Researcher: The target is a UBP-type domain-containing protein: MPKKDQQDQCEHISQADLEKSGNTEGCEECEKTGSDWVHLRLCLTCGHVGCCDASRNKHGTKHFKNTMHPAIRSFEPGESWKWCFVDEIFVE

The starting binder is an antibody Fv: VH: EVQLVQSGAEVKKPGASVKVSCKASGYTFTDKVIHWVRQAPGQGLEWIGGINPDDGLIIYRRKFQGRVTMTADTSTSTVYMELSSLRSEDTAVYYCARNERVGPLYWGQGTLVTVSS VL: DVQVTQSPSSLSASVGDRVTITCRSSQSNSDLNQDNVVSWYLHKPGKAPQLLIYETSKRLSGVPDRFSGSGSGTDFTLTISSLQPEDFATYYCMQSSGAFNTFGQGTKVEIK

Backbone model:
Amino acid sequence: MPKKDQQDQCEHISQADLEKSGNTEGCEECEKTGSDWVHLRLCLTCGHVGCCDASRNKHGTKHFKNTMHPAIRSFEPGESWKWCFVDEIFVE
Amino acid sequence: EVQLVQSGAEVKKPGASVKVSCKASGYTFTDKVIHWVRQAPGQGLEWIGGINPDDGLIIYRRKFQGRVTMTADTSTSTVYMELSSLRSEDTAVYYCARNERVGPLYWGQGTLVTVSS
Amino acid sequence: DVQVTQSPSSLSASVGDRVTITCRSSQSNSDLNQDNVVSWYLHKPGKAPQLLIYETSKRLSGVPDRFSGSGSGTDFTLTISSLQPEDFATYYCMQSSGAFNTFGQGTKVEIK
């Protein structure tokens, strides 16, 4: 569940470049190996596009663990939510 | 060959601060996150936090939030961990370790920090 | 916060024995569809920790095949199939969940 009452206190998201462009159209790592993904996430620090945790490879979360980049947004059409791995909150 | 070489042992009084350095070589310094881990006498390993030297992004374990500061100097390929308001419980060997996909893999030799009156 | 508990805290065994160490966390991999990633480290006094097993069951290159890892969810196991004299050490599991890395309290393996 989102922690709506803590939304305005997440400085990782509030200080992020919310207009960050994706470096690739699909999951960067999956494209290199020909693997499938379910949904895409965009790293708001560097533009890395990785697959979601419902995907086999979970490259979005692996990118966070490898870089410490704390904030992502959905990279799916029609979705605007952001997630902070450090504060563990969604922001709409 | 990857090497992480840490600064020497330190003896400090309660309430002081300590700054431990970790100089990296054998790879492109900004490519990898550096973790800090400690072990107090008779205790297990305890992760303190990690720093990405490329952009300076840092995560601290919540227990240390407010007392620890990590920095990176790309010109010397060195990361630093500073722990303030030292207590006797902070006596430990402090390690830096280079992150790999699977977690910390290449470790420094350790730095003994002793906090005593 | 995630808590990671190893069992047993210590054990004594003879060369050639099969040794099993358990790692249990307070958090399962079903939360937010996160992967539980467990690694196993060997630590000897005066030396840096040494990675043995990553991604629960994958042996790091150069680690003898007597070491194996298994598990899922909240329960993970390191097995040493035939204990050797050099395996006297303290073993740690490390679990990454969310933003943080958490070590178990350690299991000291003493060669009897």
């Amino acid at each position: 569940m989102p922690k709506k009452d803590q939304q305005d206190q997440c400085e990782h998201i509030s200080q992020a470049d919310l207009e960050k462009s994706g470096n690739t159209e699909g999951c960067e790592e999956c494209e290199k190996t020909g693997s499938d993904w379910v949904h895409l996430r965009l790293c708001l620090t560097c533009g890395h596009v990785g697959c979601c945790d419902a995907s086999r490879n979970k490259h979005g979360t692996k990118h966070f663990k490898n870089t410490m980049h704390p904030a992502i947004r959905s990279f799916e059409p029609g979705e605007s939510w952001k997630w902070c791995f450090v504060d563990e909150i969604f922001v709409e | 060959e990857v090497q992480l070489v840490q600064s020497g042992a330190e003896v400090k009084k309660p309430g002081a601060s300590v700054k431990v350095s970790c100089k990296a070589s054998g790879y492109t310094f900004t490519d990898k996150v550096i973790h800090w881990v400690r072990q107090a006498p008779g205790q297990g390993l305890e992760w303190i936090g990690g720093i990405n030297p490329d952009d300076g992004l840092i995560i601290y374990r919540r227990k240390f939030q407010g007392r620890v500061t990590m920095t990176a100097d790309t010109s010397t390929s060195t990361v630093y961990m500073e722990l303030s308001s030292l207590r006797s419980e902070d006596t430990a060997v402090y390690y830096c370790a280079r992150n790999e996909r699977v977690g910390p893999l290449y470790w420094g030799q350790g730095t003994l920090v002793t906090v005593s009156s | 916060d995630v808590q990671v508990t190893q069992s047993p805290s210590s054990l004594s065994a003879s060369v050639g024995d099969r040794v099993t160490i358990t790692c249990r966390s307070s958090q399962s991999n079903s939360d937010l569809n996160q992967d539980n990633v467990v690694s196993w480290y060997l630590h000897k006094p005066g030396k840096a920790p040494q990675l043995l097993i990553y991604e629960t069951s994958k042996r790091l290159s150069g680690v003898p095949d007597r070491f194996s890892g298994s598990g899922s969810g909240t329960d993970f196991t390191l097995t040493i199939s035939s204990l050797q004299p050099e395996d006297f050490a303290t073993y740690y599991c490390m679990q990454s969940s969310g933003a943080f890395n958490t070590f178990g309290q350690g299991t000291k393996v003493e060669i009897k």

Where do they meet?

Modeller: The site includes a target helix carrying K62 and F64 through T67, the adjoining loop residues M68 and H69, and strand and loop residues such as W81, W83, F85, V86 and F90. All structures and binding effects here are computed estimates, untested by experiment. HC and LC mark the binder's heavy and light chains, each numbered sequentially.

Researcher: HC R101, in CDR-H3, sits near target K62. What does HC R101H do?

Modeller: Predicted affinity increases, and this mutant becomes the incumbent, the design that further swaps build on. The histidine has no steady target contact, but LC E55 gains a salt bridge to target K62, and LC L32 reaches target W81. Removing a positive charge beside the lysine probably relieves repulsion.

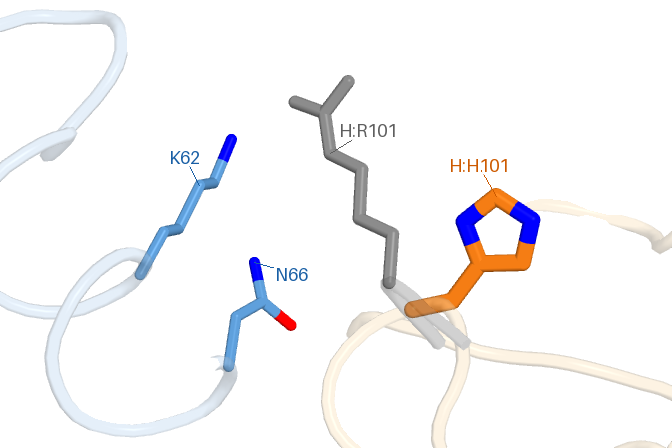
HC R101H near target K62 and N66, with the old side chain gray, the new one orange and target residues blue. Only one of the repeated predictions is pictured each time, with dashes for its possible hydrogen bonds; the discussion ignores those that don't recur across predictions.

Researcher: HC N52, in CDR-H2, rests against target T67 and hydrogen-bonds to its backbone. What about HC N52D?

Modeller: It is computed to be strongly unfavorable, so the incumbent stays. No reliable pose emerges. Aspartate cannot donate a hydrogen bond as asparagine does, and its charge may sit poorly beside a backbone carbonyl.

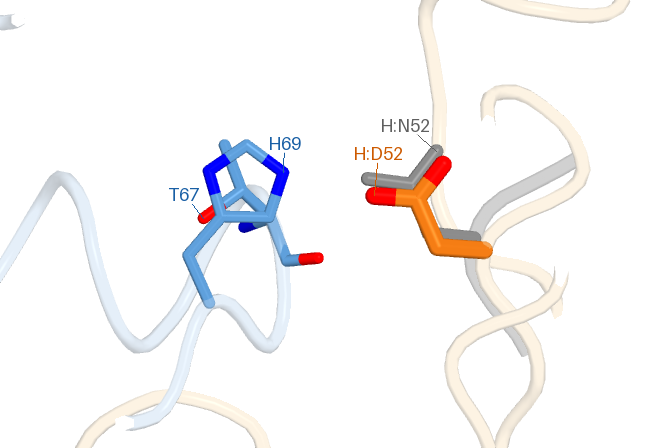
HC N52D laid onto the earlier design's pose, with target T67 and H69.

Researcher: And HC G50I + LC L32V? The CDR-H2 glycine grazes target M68, while the CDR-L1 leucine lies against target W81 and W83.

Modeller: The modelled interaction gets much weaker, and both swaps are dropped. The isoleucine meets target M68, but the valine has no stable contact. Also lost are HC N52's packing against target T67, HC N99's hydrogen bond to target N66 and the LC E55 salt bridge. Crowding by isoleucine or valine's shorter reach could be responsible.

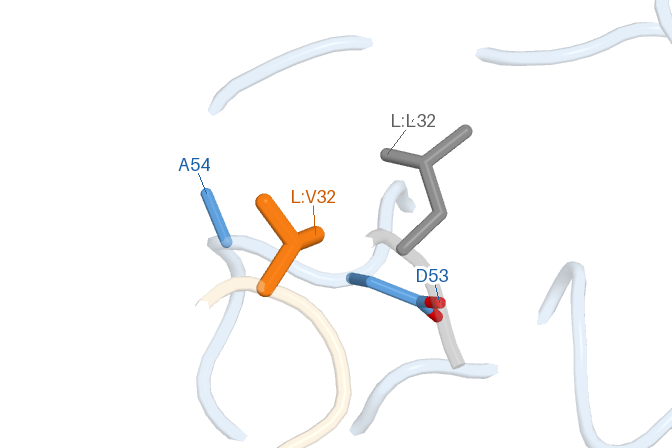
LC L32V with target D53 and A54, the old binder laid onto the new pose.

Researcher: LC E55Q changes the CDR-L2 glutamate that pairs with target K62. How does it fare?

Modeller: It is predicted to impair binding, so glutamate stays. Glutamine makes no lasting contact. Since it is similar in size but neutral, the charge seems to be what matters.

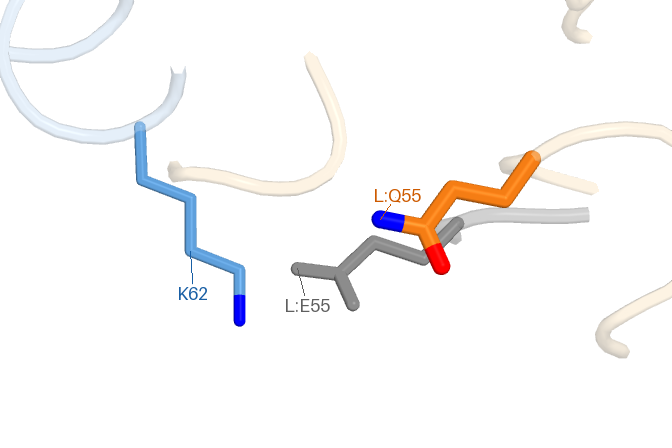
LC E55Q beside target K62.

Researcher: What about HC N52Q, at the asparagine that touches target T67 and bonds to its backbone?

Modeller: Predicted affinity decreases sharply, and the swap is discarded. Glutamine bonds to the backbone of target N66 instead and touches target T67 and M68, while LC A99 gains target F64. These contacts don't explain the drop, though the longer amide may fit only by giving up the original bond geometry.

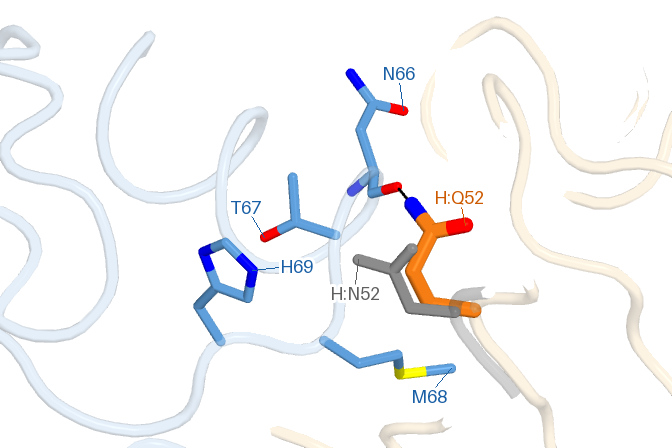
HC N52Q with target N66, T67, M68 and H69.

Researcher: Take HC L57P + LC L32Y. The CDR-H2 leucine contacts target M68 and H69, and the CDR-L1 leucine contacts target W81 and W83.

Modeller: The pair is predicted to improve binding and joins the incumbent. Proline retains target M68, while tyrosine spreads across target I72, W81, W83, F85 and F90. A broad ring plausibly suits this aromatic patch, although this mutant cannot separate the two swaps.

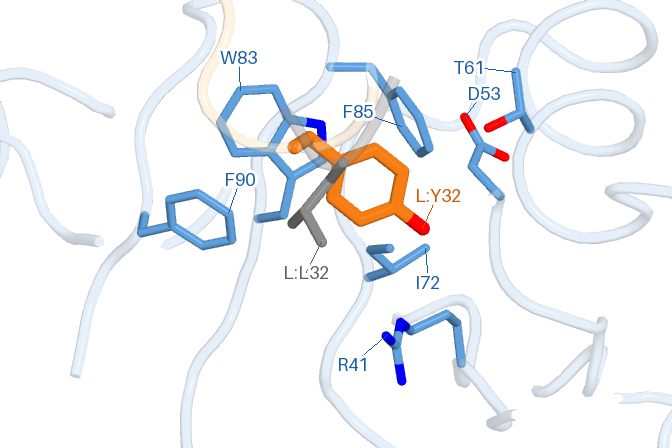
LC L32Y with target R41, D53, T61, I72, W83, F85 and F90.

Researcher: How about HC D55H + LC Y32Q? The CDR-H2 aspartate hydrogen-bonds to target H69, and the tyrosine covers that aromatic patch.

Modeller: This is computed to be unfavorable, and neither swap is kept. Neither new residue holds a target contact, and LC S28 loses a hydrogen bond to target E88. Polar glutamine is probably a poor substitute for the ring, but losing the aspartate's bond may also contribute.

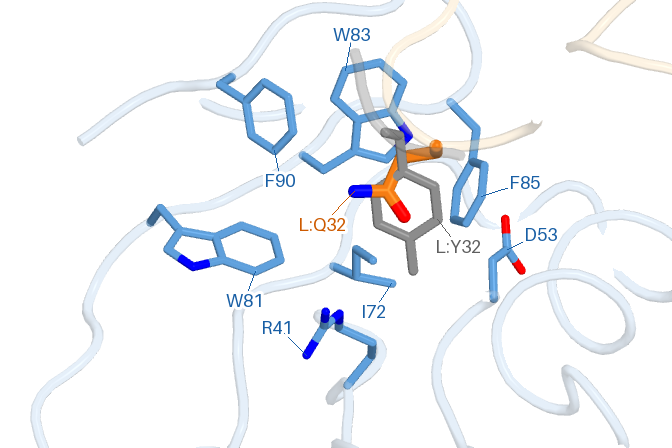
LC Y32Q with target residues including I72, W81, W83, F85 and F90.

Researcher: And HC I51V + LC G98W? The CDR-H2 isoleucine only brushes target M68, and the CDR-L3 glycine's backbone hydrogen-bonds to target K65.

Modeller: The modelled interaction gets weaker, so the incumbent stands. Valine still brushes target M68. Tryptophan keeps the backbone bond and adds contact with target T61, W83, F85 and E88, while the LC S28 bond disappears. The bulky ring may disturb neighboring loops, though a cost from valine cannot be excluded.

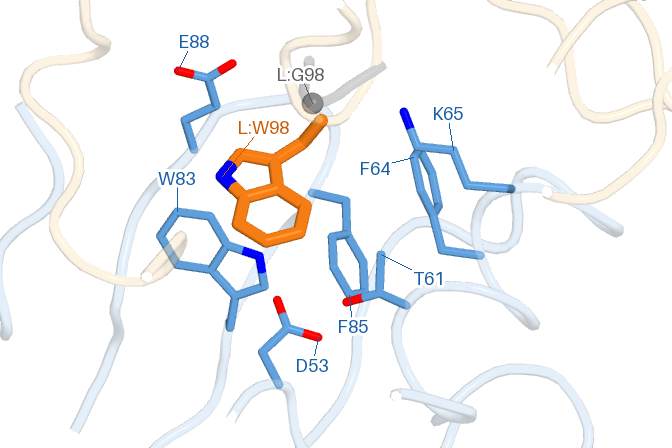
LC G98W with target residues including T61, K65, W83, F85 and E88.

Researcher: In this incumbent, HC N52 still touches target T67 and bonds to its backbone. What does HC N52D do here?

Modeller: It is again predicted to be very harmful and is rejected. As before, the pose is uncertain. The position appears to need a neutral hydrogen-bond donor of asparagine's length.

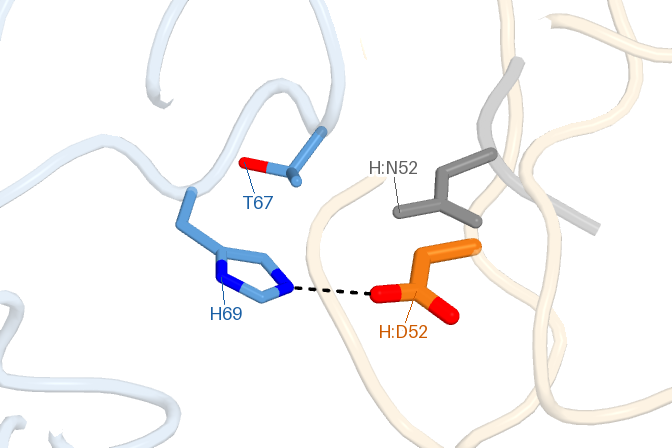
HC N52D near target T67 and H69.

Researcher: What of HC H35L + HC P57L? The CDR-H1 histidine skims target M68, and the proline rests against it.

Modeller: Predicted affinity decreases, and both swaps are left behind. HC L35 has no steady target partner, and HC L57 touches target H69. LC S96 gains a hydrogen bond to target K65, but the HC N99 and LC S28 bonds and the LC E55 salt bridge vanish. Such scattered changes suggest a shifted fit, which either swap could cause.

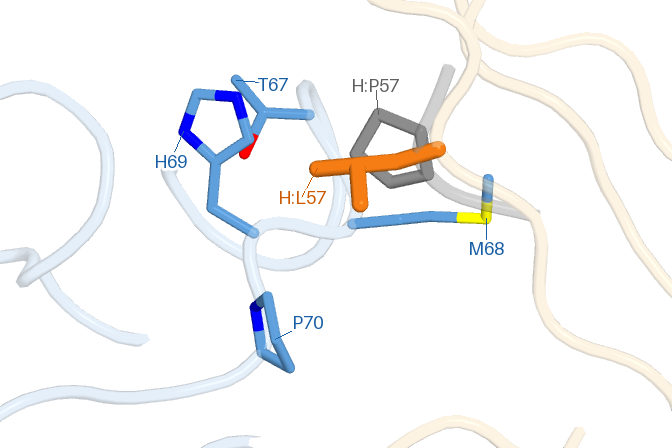
HC P57L with target T67, M68, H69 and P70.

Researcher: LC Y32 covers target I72, W81, W83, F85 and F90. What happens with LC Y32I alone?

Modeller: It is predicted to impair binding, so tyrosine remains. Isoleucine keeps target W81, W83 and F90 but misses the other two, and the LC S28 bond is lost. This isolated swap suggests that hydrophobicity is insufficient without tyrosine's reach and shape.

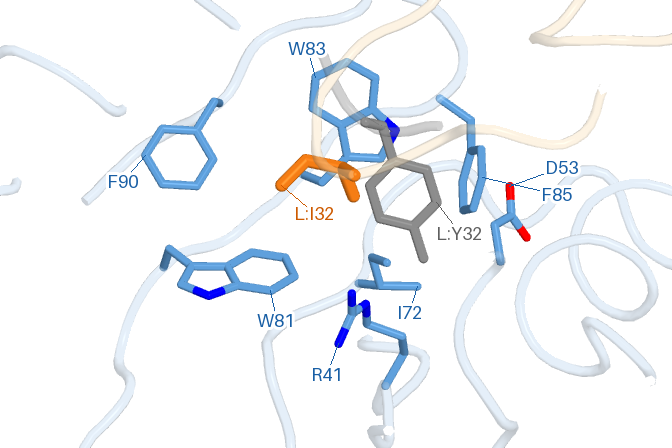
LC Y32I with target residues including I72, W81, W83, F85 and F90.

Researcher: HC V33, in CDR-H1, nestles against target T67 and M68. How does HC V33S do?

Modeller: It is computed to be highly unfavorable, and valine stays. The mutant cannot be placed on the target with confidence. Small, polar serine presumably fails to supply the nonpolar surface those side chains rest on.

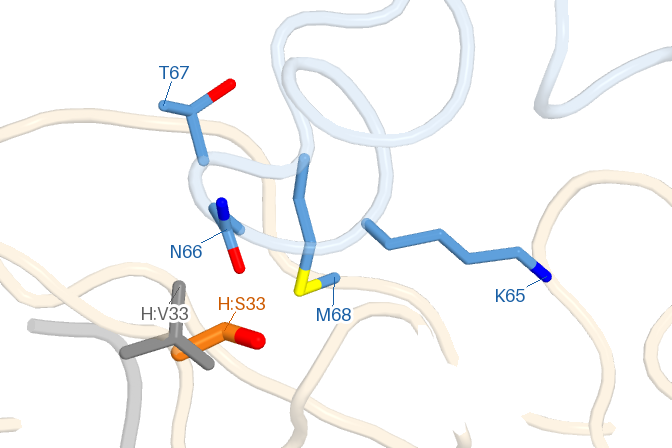
HC V33S with target K65, N66, T67 and M68.

Researcher: Consider LC Y32S + LC D35E, both in CDR-L1. The tyrosine lies on the aromatic patch, and the aspartate touches target K58.

Modeller: The modelled interaction gets weaker, leaving the incumbent unchanged. Glutamate forms a salt bridge with target K58 and HC P57 reaches target P70, but serine holds no contact and the LC S28 bond goes. The gains probably fail to offset the missing ring.

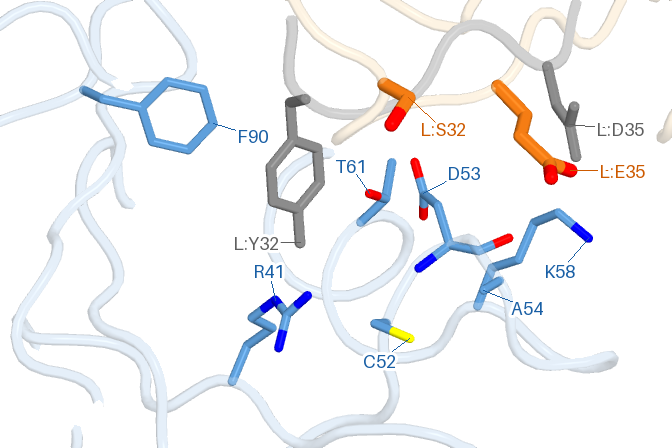
LC Y32S + LC D35E with target residues including R41, D53, K58 and F90.

Researcher: LC A99, in CDR-L3, touches target F64 and V86. What about LC A99T?

Modeller: It is predicted to be harmless, with no clear benefit, so alanine stays. Threonine keeps target F64, trades target V86 for F85, and hydrogen-bonds to the latter's backbone. LC N101 also bonds to target K65. The new bonds may merely repay the cost of taking polar groups out of water.

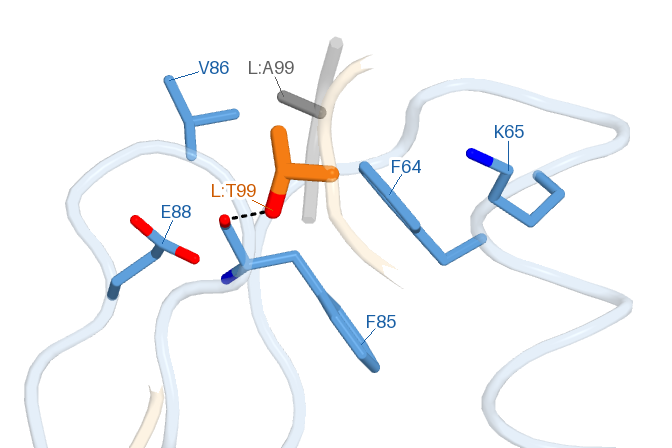
LC A99T with target F64, K65, F85, V86 and E88.

Researcher: HC V102, in CDR-H3, has no consistent target contact. What does HC V102G do?

Modeller: Predicted affinity increases, making this the incumbent. The glycine's backbone hydrogen-bonds to target N66, although HC N52's packing against target T67 and the LC S28 bond are lost. Glycine's flexibility probably lets the loop approach the helix.

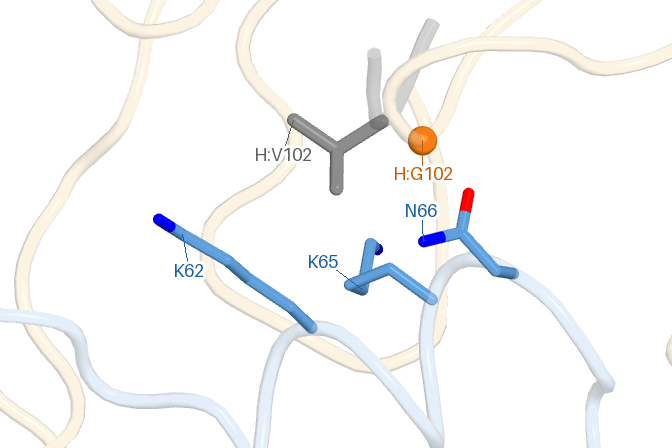
HC V102G with target K62, K65 and N66.

Researcher: Which design is best overall?

Modeller: HC L57P + HC R101H + HC V102G + LC L32Y has a confidently modelled interface and is predicted to bind far better than the start: VH: EVQLVQSGAEVKKPGASVKVSCKASGYTFTDKVIHWVRQAPGQGLEWIGGINPDDGPIIYRRKFQGRVTMTADTSTSTVYMELSSLRSEDTAVYYCARNEHGGPLYWGQGTLVTVSS VL: DVQVTQSPSSLSASVGDRVTITCRSSQSNSDYNQDNVVSWYLHKPGKAPQLLIYETSKRLSGVPDRFSGSGSGTDFTLTISSLQPEDFATYYCMQSSGAFNTFGQGTKVEIK

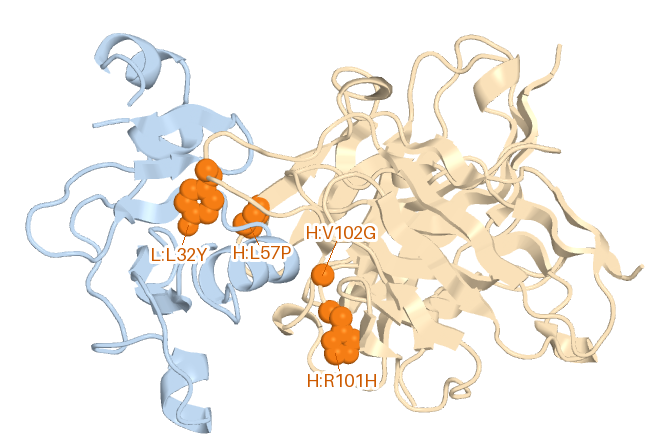
The final complex, with the target pale blue, the binder pale orange and side chains that differ from the start as orange spheres.

Researcher: What does this target want from a binder?

Modeller: Around target T67 and M68, the predictions favor nonpolar valine at HC 33 and asparagine at HC 52, with HC P57 and HC I59 packing nearby. On the aromatic patch they favor tyrosine at LC 32, which in the final model also hydrogen-bonds to target R41. Near target K62 they prefer a negative charge at LC 55 and histidine over arginine at HC 101. Glycine suits HC 102, joining HC N99 in bonding to target N66. The backbones of LC S96 and LC G98 hold target K65, LC D35 pairs with target K58, and LC 99 accepts alanine or threonine.

The predictions argue against charging or lengthening HC N52, putting serine at HC 33, neutralizing LC E55 or shrinking LC Y32. Bulk at HC 50 or LC 98 is also suspect, though that evidence comes only from paired swaps.